# Designing a nanobody against a response regulator receiver domain

The target is a response regulator receiver domain-containing protein from the Chryseobacterium group.

Target sequence: MKTIFILEDEDSIRDLLNVLFSIEGYKILEVSTVSDFNRLHGTVDVDLYILDVLLPDGSGIDVCNNLKKNGCSETPILMMSAHAKTIEIDKMCDPNAFISKPFDIDDLLASVRNLIGPA

Starting nanobody, numbered sequentially rather than by an antibody scheme: EVQLVESGGGVVQPGGSLRLSCAASGFTLGEKTMSWVRQAPGKGPEWVSSILSRIDYTLYADSVKGRFTISRDNSKNTLYLQMNSLRPEDTALYYCARDFGSPRSPNFGVSSQGTLVTVSS

In silico complex, binder last:
Amino acid sequence: MKTIFILEDEDSIRDLLNVLFSIEGYKILEVSTVSDFNRLHGTVDVDLYILDVLLPDGSGIDVCNNLKKNGCSETPILMMSAHAKTIEIDKMCDPNAFISKPFDIDDLLASVRNLIGPA
Amino acid sequence: EVQLVESGGGVVQPGGSLRLSCAASGFTLGEKTMSWVRQAPGKGPEWVSSILSRIDYTLYADSVKGRFTISRDNSKNTLYLQMNSLRPEDTALYYCARDFGSPRSPNFGVSSQGTLVTVSS
């Protein structure tokens, strides 16, 4: 069973993605802050990280860089942002995919399937 | 021009029912995953329900499961939300959206303006 770890502070997005990905057969771990991410990271094997760039207590870009630096370099990272264009994100960390907010739900599903395949 | 126009809001008593409609133009509604989102006074947006693109598979938030039904009529290019057994906590501005993320997206026509549902005795 593949596990998706989601770092997103907007309740509506987390609620939708939890139900949507659970029906697809993925296991979901979700948090709304960088501190909760750091507390729970490493407690389970993760197949995909979905990270928002702007969080109430930090930056998903820093989380992305820390993951790449700390031995999670082969685990795909999908970044979500209203803040910066894809080119800026690529320069600041090295995510495997990028989705702009507001996003097309069908495009997000396609990106997840392209990165890690079906559950 | 892409537009979403909603209707059907109003004031009802607890236990009552309302049916919201969201008419789409400028794109084929059945080819996109569509959502209902609500925002209560003083709160952030809350996802309510979605219907998946090209199929009639439906998703619901726990808070509305069993009481609300999302549907669409592709011949009318219209999305519906049937709301039954309404509670005061369902009071909110309800809007439909094609794209998801930020409430009140600045993208013209990708979400509706909203229709107010008030549930009070």

All structures and binding effects described here are computed rather than measured.

## The binder's loops and the target's P102–D106 stretch

Does the replacement G101->F make this binder stickier to the target in the predictions?

Result: No, it is predicted to be far less sticky. Binder G101 only grazes target E10, I13 and P102, and with phenylalanine there the binder cannot be placed reliably. The site may lack room for a ring, or the loop may need glycine's flexibility. The starting design remains the template, the best design so far, from which each variant is made and against which it is judged.

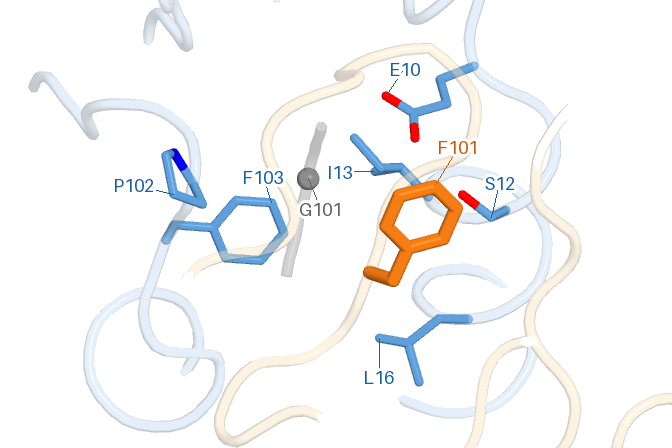
G101->F laid onto the template's pose, with the old residue in gray, the new in orange and target residues, including E10, I13 and P102, in blue. These views use one predicted model apiece and draw its polar contacts as dashes; only those that persist from model to model count as bonds in the text.

Good or bad for predicted binding: T33->S?

Result: Good, as modelled. Like threonine, serine rests against target I105 and hydrogen-bonds to target D106, including through the backbone. Elsewhere, binder L52 gains contact with target L20 and binder F108 with target P102, while binder F100 loses target I105. Removing a methyl group may let the surfaces settle together differently. S33 joins the template.

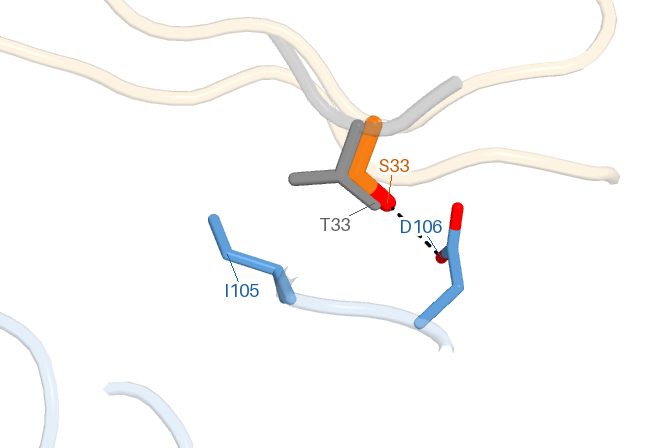
T33->S beside target I105 and D106.

Is the target expected to be bound less tightly after binder S105->V?

Result: No, the prediction is about equally tight. The serine lies against target P102, whereas valine finds no lasting partner, so that contact appears dispensable. The template keeps S105.

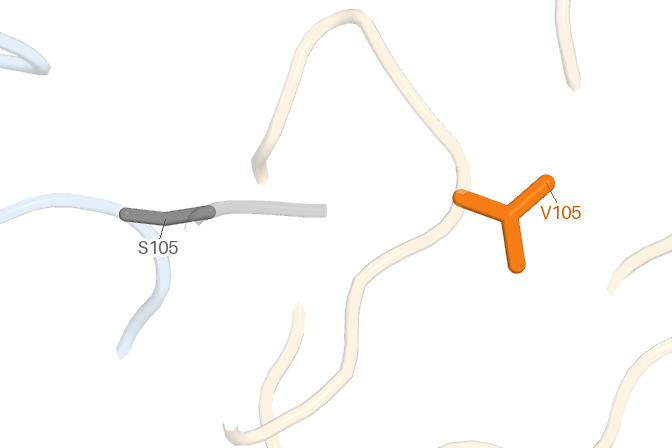
Binder S105->V, with the old binder laid onto the new pose and no target residue near enough to draw.

## The target's V19–E24 helix segment and the binder's CDR3

Does L59->Y make the modelled binder stickier?

Result: No, it is predicted to be less sticky. Both side chains cover target V19, L20 and I23, and tyrosine adds a hydrogen bond to target E24. Meanwhile, binder L52 trades target L20 for L109. The larger ring may disturb neighboring hydrophobic packing by more than a hydrogen bond repays. L59 stays.

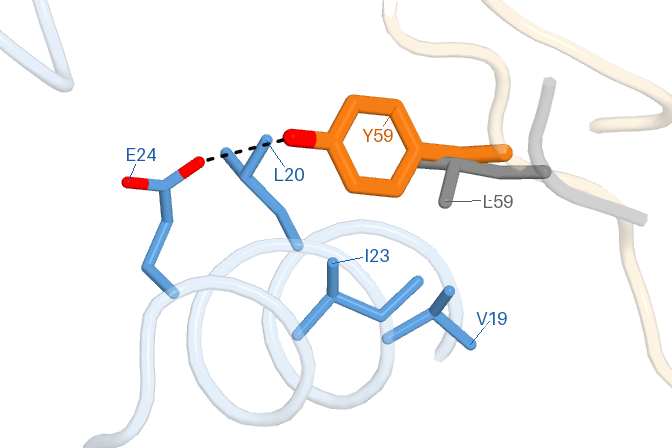
L59->Y with target V19, L20, I23 and E24.

Good or bad for computed binding: G101->F, now on the template carrying S33?

Result: Bad, by a large predicted margin. Despite its size, the phenylalanine only brushes target P102, and binder F108 loses its contact with that proline. The added bulk seems to buy no useful packing, and G101 stays.

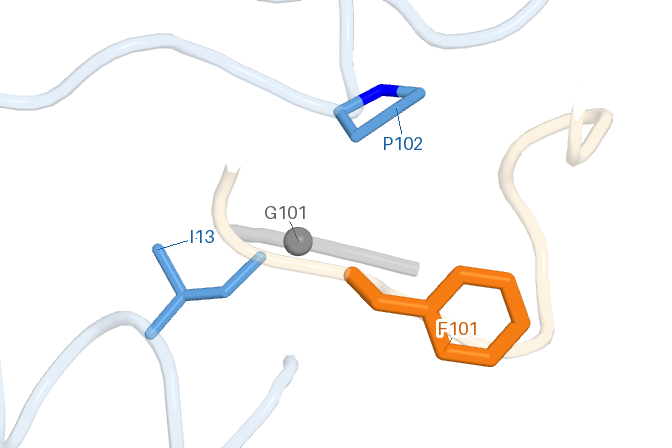
G101->F near target I13 and P102.

Will the modelled target be bound less tightly after S35->D, F100->V and G101->E together?

Result: Yes, far less tightly in the prediction. In the template, binder F100 nestles among target S12, I13, L16 and F103, and its backbone hydrogen-bonds to that of F103. Binder S35 lightly touches target I105. This variant shrinks the ring, adds acids near hydrophobic surface and has no dependable binding position. Any of the three replacements could be responsible, and none is kept.

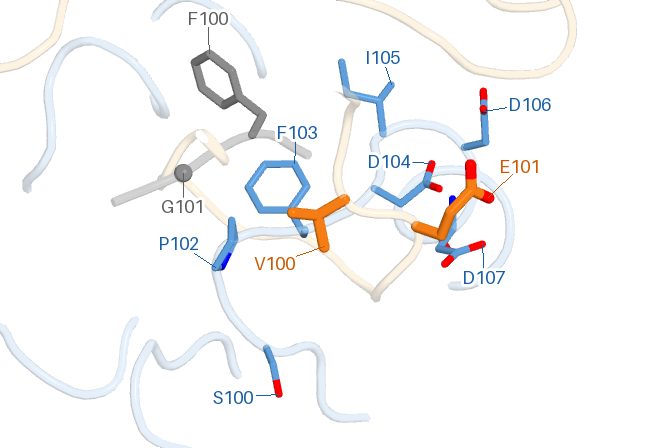
F100->V and G101->E laid onto the template's pose, with target residues including P102, F103, D104 and I105.

Do Y57->A, P106->A and N107->Q make the binder stickier in the calculation?

Result: Yes, it is predicted to be stickier. Binder Y57 leans on target I23, which alanine scarcely reaches. Binder position 106 has no stable contact before or after, and Q107 just grazes target P102. Binder W47 gains a backbone hydrogen bond to target S12, while binder F108 leaves target P102. These contacts do not clearly explain the gain or single out a replacement. All three enter the template.

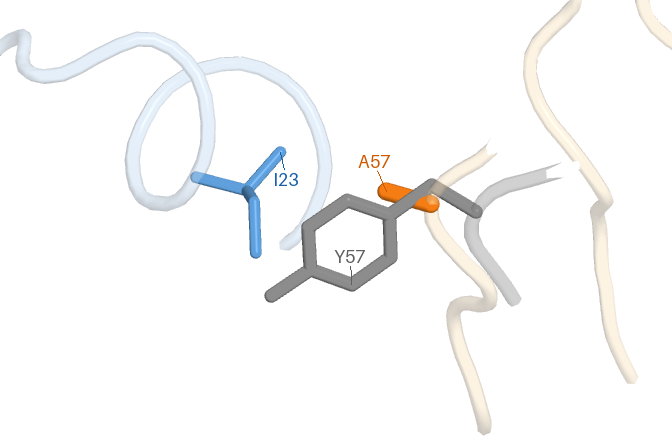
Y57->A beside target I23.

Good or bad for predicted binding: binder R104->H?

Result: Neither good nor bad, as computed. Neither side chain engages the target steadily, which may explain the indifference, although binder Q107 now settles against target P102. The template keeps R104.

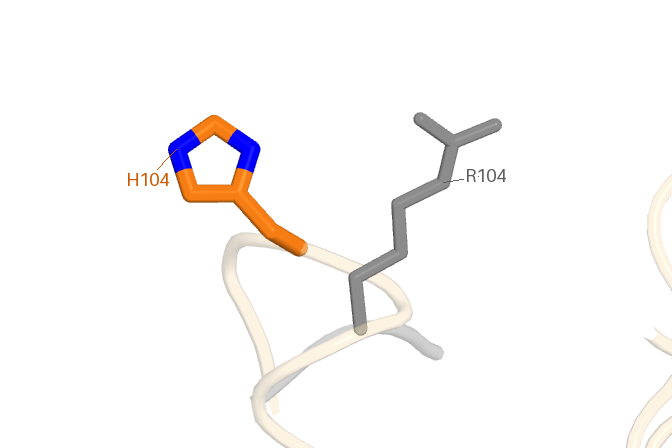
Binder R104->H, with no target residue close enough to show.

## Around target D104 and D106

Is the target expected to be held less tightly after S33->N?

Result: Yes, the predicted hold is far weaker. Binder S33 sits against target I105 and hydrogen-bonds to target D106, but with asparagine no reliable complex emerges. Serine and threonine can both make these bonds, which suggests that the site suits a short hydroxyl side chain better than a longer amide. S33 stays.

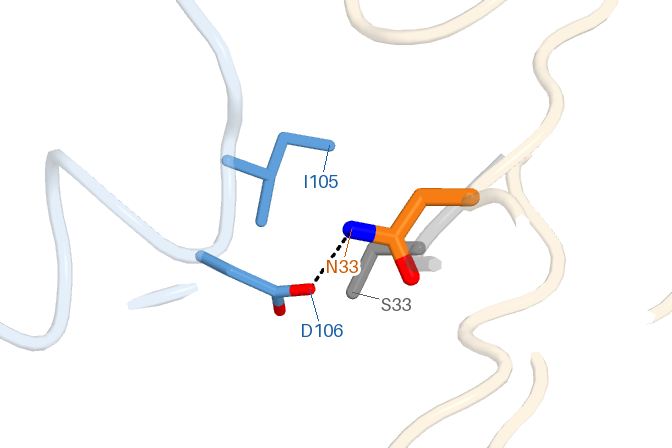
S33->N with target I105 and D106.

Do S50->T and D99->L make the modelled binder stickier?

Result: Yes, stickier by prediction. Binder position 50 only skims target L16 and I105 either way. Binder D99 contacts target P102 but puts a negative charge near target D104, whereas leucine lies along target P102, F103 and D104. Binder W47 loses its backbone hydrogen bond to target S12. Exchanging repulsion for packing is a plausible explanation, though this variant does not separate the replacements. Both join the template.

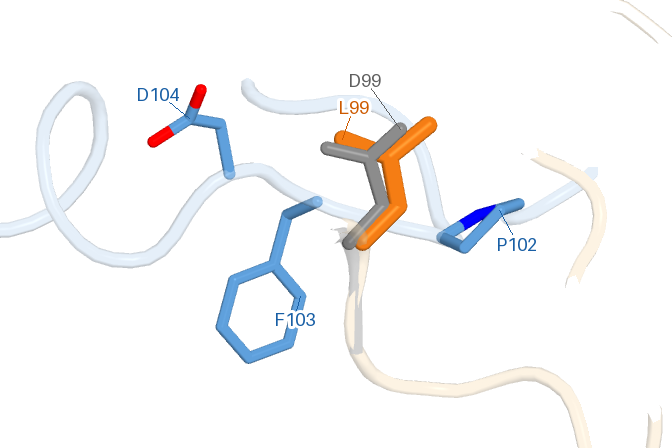
D99->L with target P102, F103 and D104.

Good or bad for computed binding: S33->T, L99->D and G101->F together?

Result: Very bad, in the prediction. Threonine preserves the contacts of binder position 33, but aspartate gives up leucine's packing and again faces the like charge of target D104. Binder F101 merely brushes target I13 and P102, and binder W47 and F100 both lose target S12. Two of these replacements undo adopted changes and the third fares poorly alone, so the blame may be shared. The template is unchanged.

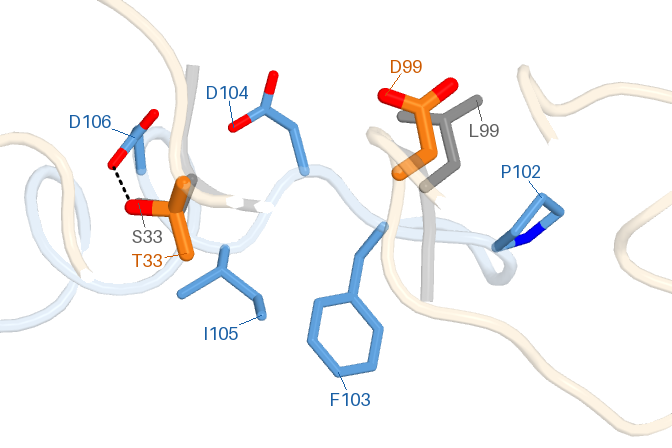
S33->T and L99->D beside target P102 through D106.

Will the modelled target be bound less tightly after S33->T and S53->G?

Result: Yes, it is predicted to be bound far less tightly. Both binder serines hydrogen-bond to target D106 in the template. In the variant the binder shifts: T33 only grazes target D15, G53 has no lasting contact, and L52 leaves target L20. Because T33 keeps its bonds in other designs, losing S53 is a suspect, though glycine is not tested alone. Both serines stay.

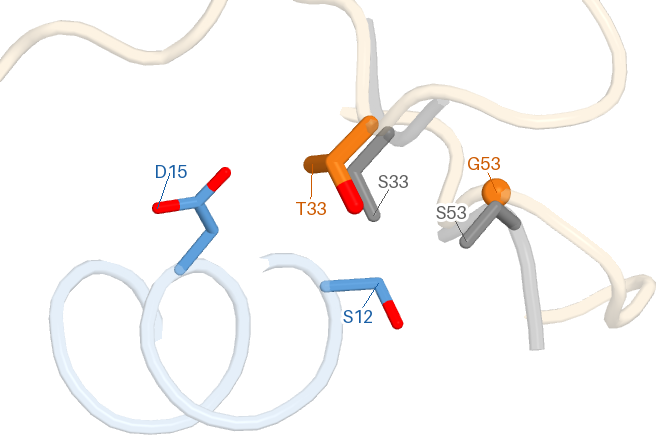
S33->T and S53->G, with the old binder laid onto the new pose and target S12 and D15 drawn.

## The target's helical face and adjoining loop

Does A57->E make the binder stickier in the predictions?

Result: No, it is computed to be about equally sticky. Binder A57 has no steady contact in this template, and glutamate brings a negative charge near target E24. A flexible side chain at the edge of the interface may let water screen that repulsion. A57 stays.

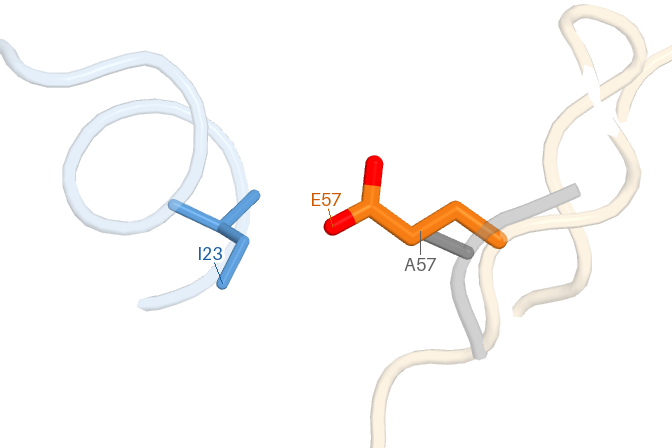
A57->E near target I23.

Good or bad for predicted binding: S53->K with L59->I?

Result: Neither, as modelled. Lysine rests against target D106 in place of serine's hydrogen bond, and its positive charge may compensate beside that acid. Isoleucine covers target V19, L20 and I23 just as leucine does, consistent with a patch that suits medium-sized aliphatic side chains. Neither replacement is adopted.

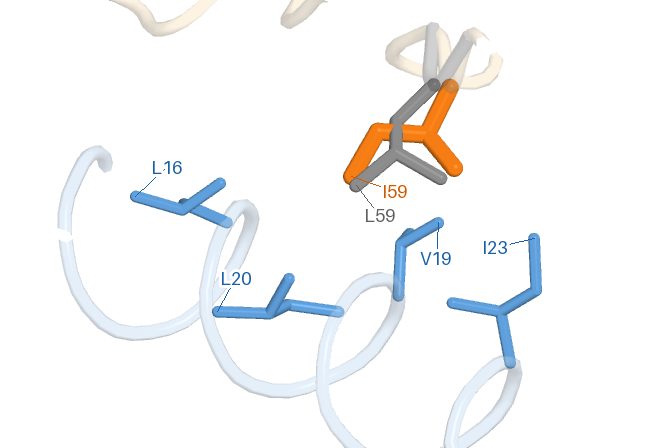
L59->I with target L16, V19, L20 and I23.

Is the target expected to be bound less tightly after T50->V and L99->D?

Result: Yes, less tightly by prediction. Valine makes firmer contact with target I105, while aspartate keeps target P102 and F103 but restores the like charge near target D104. Binder W47 gains hydrogen bonds to target S12 and D15, and binder R54 meets target R113. However, binder L59 loses target L20 and binder F100 loses target S12. The outcome fits a penalty for an acid at binder position 99, without isolating it. The template stands.

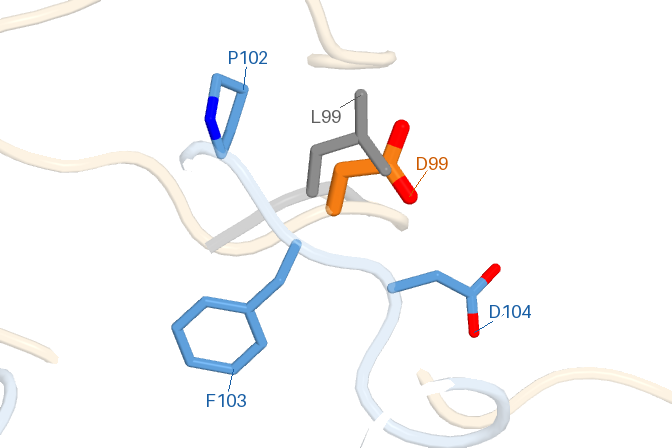
L99->D with target P102, F103 and D104.

Do T50->L and L52->W make the modelled binder stickier?

Result: No, it is predicted to be far less sticky. Binder L52 contacts target L20, whereas tryptophan spreads across target L20, I23, E24, I105 and L109 and hydrogen-bonds to D106. Binder L50 presses on target I105, binder R54 meets target R113, and binder W47 gains a backbone hydrogen bond to target S12 while losing target D15.

Yet binder K32 loses its salt bridge to target D104, and binder S33 its backbone hydrogen bond to target D106. The extra bulk may pry apart polar pairings worth more than the new contacts. Neither replacement is kept.

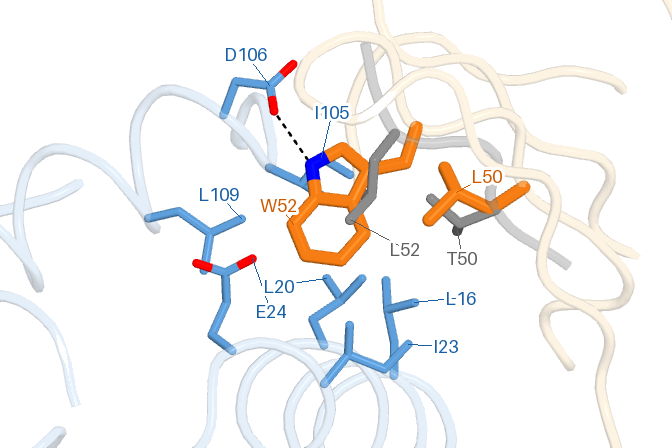
L52->W and T50->L among target residues including L20, I23, I105, D106 and L109.

Good or bad for computed binding: F100->V with G101->F?

Result: Bad, with a large predicted loss. Valine retains target L16 and F103, including the backbone hydrogen bond, and adds target I105, but no longer reaches target S12 or I13. Binder F101 lies against target P102. Binder T50 gains target I105 and binder S102 hydrogen-bonds to target E10, while binder W47 exchanges its packing on target S12 for a backbone hydrogen bond. Since G101->F is damaging alone, the cost of valine remains uncertain. The template keeps F100 and G101.

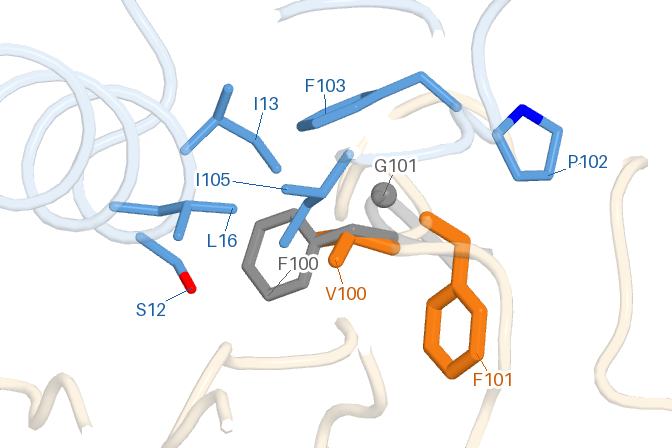
F100->V and G101->F with target S12, I13, L16, P102, F103 and I105.

Will the modelled target be bound less tightly after S35->D and R54->F?

Result: Yes, far less tightly in the prediction. Phenylalanine removes a positive charge near target R113 and contacts target E24 and L109, which looks helpful. Aspartate, however, sits just within reach of hydrophobic target L16 and I105, where serine only grazes I105. Burying that charge may be costly. Both variants containing D35 fare very poorly, but neither tests it alone. The template is unchanged.

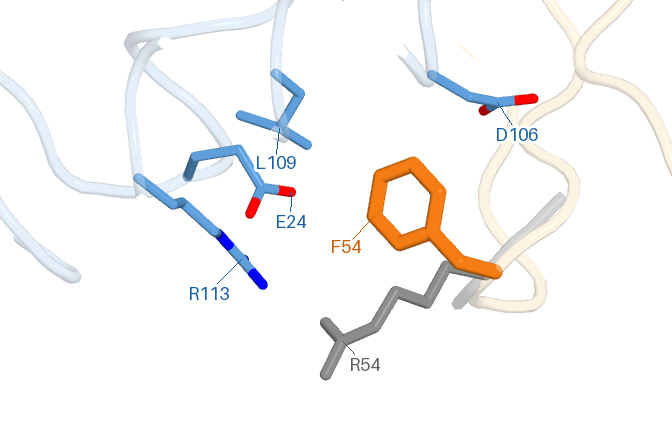
R54->F with target E24, D106, L109 and R113.

## The whole interface

The best design overall carries T33->S, S50->T, Y57->A, D99->L, P106->A and N107->Q. It is predicted to bind far better than the starting nanobody, and its interface is modelled with confidence.

Final sequence: EVQLVESGGGVVQPGGSLRLSCAASGFTLGEKSMSWVRQAPGKGPEWVSTILSRIDATLYADSVKGRFTISRDNSKNTLYLQMNSLRPEDTALYYCARLFGSPRSAQFGVSSQGTLVTVSS

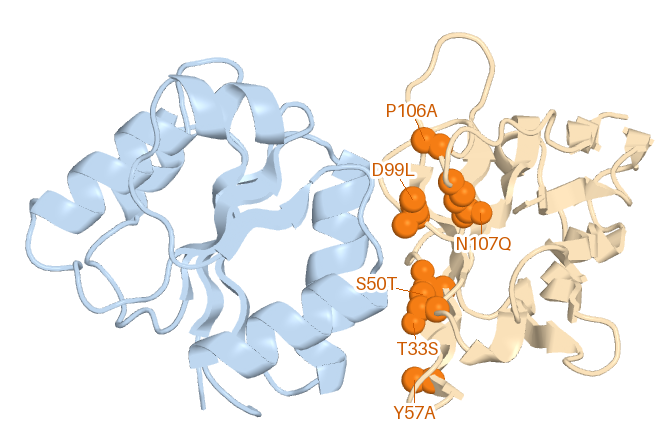
The final complex, with the target in pale blue, the binder in pale orange and side chains that differ from the start as orange spheres.

The predictions favor hydrophobic coverage of the target helix running from S12 to E24. Binder W47 lies over target S12, D15, L16 and V19, binder L52 meets target L20, and an aliphatic side chain such as leucine at binder position 59 covers target V19, L20 and I23. Aromatic binder F100 bridges this helix and target F103, with which it also shares a backbone hydrogen bond.

Around acidic target D104 and D106, they favor a binder with positive K32, which forms salt bridges to both, serine at 33 and a partner for D106 at 53. At binder position 99, designs with neutral leucine are preferred to those with aspartate. Binder positions 57, 104 and 105 appear tolerant of the replacements tried.

The predictions argue against binder F101, N33 and Y59 and, less certainly because they come with other replacements, against D35, G53 and added bulk at 50 and 52. Extra contacts alone do not ensure better predicted binding: the favored designs cover the target's hydrophobic surface while keeping the polar pairings to its D104 and D106 intact.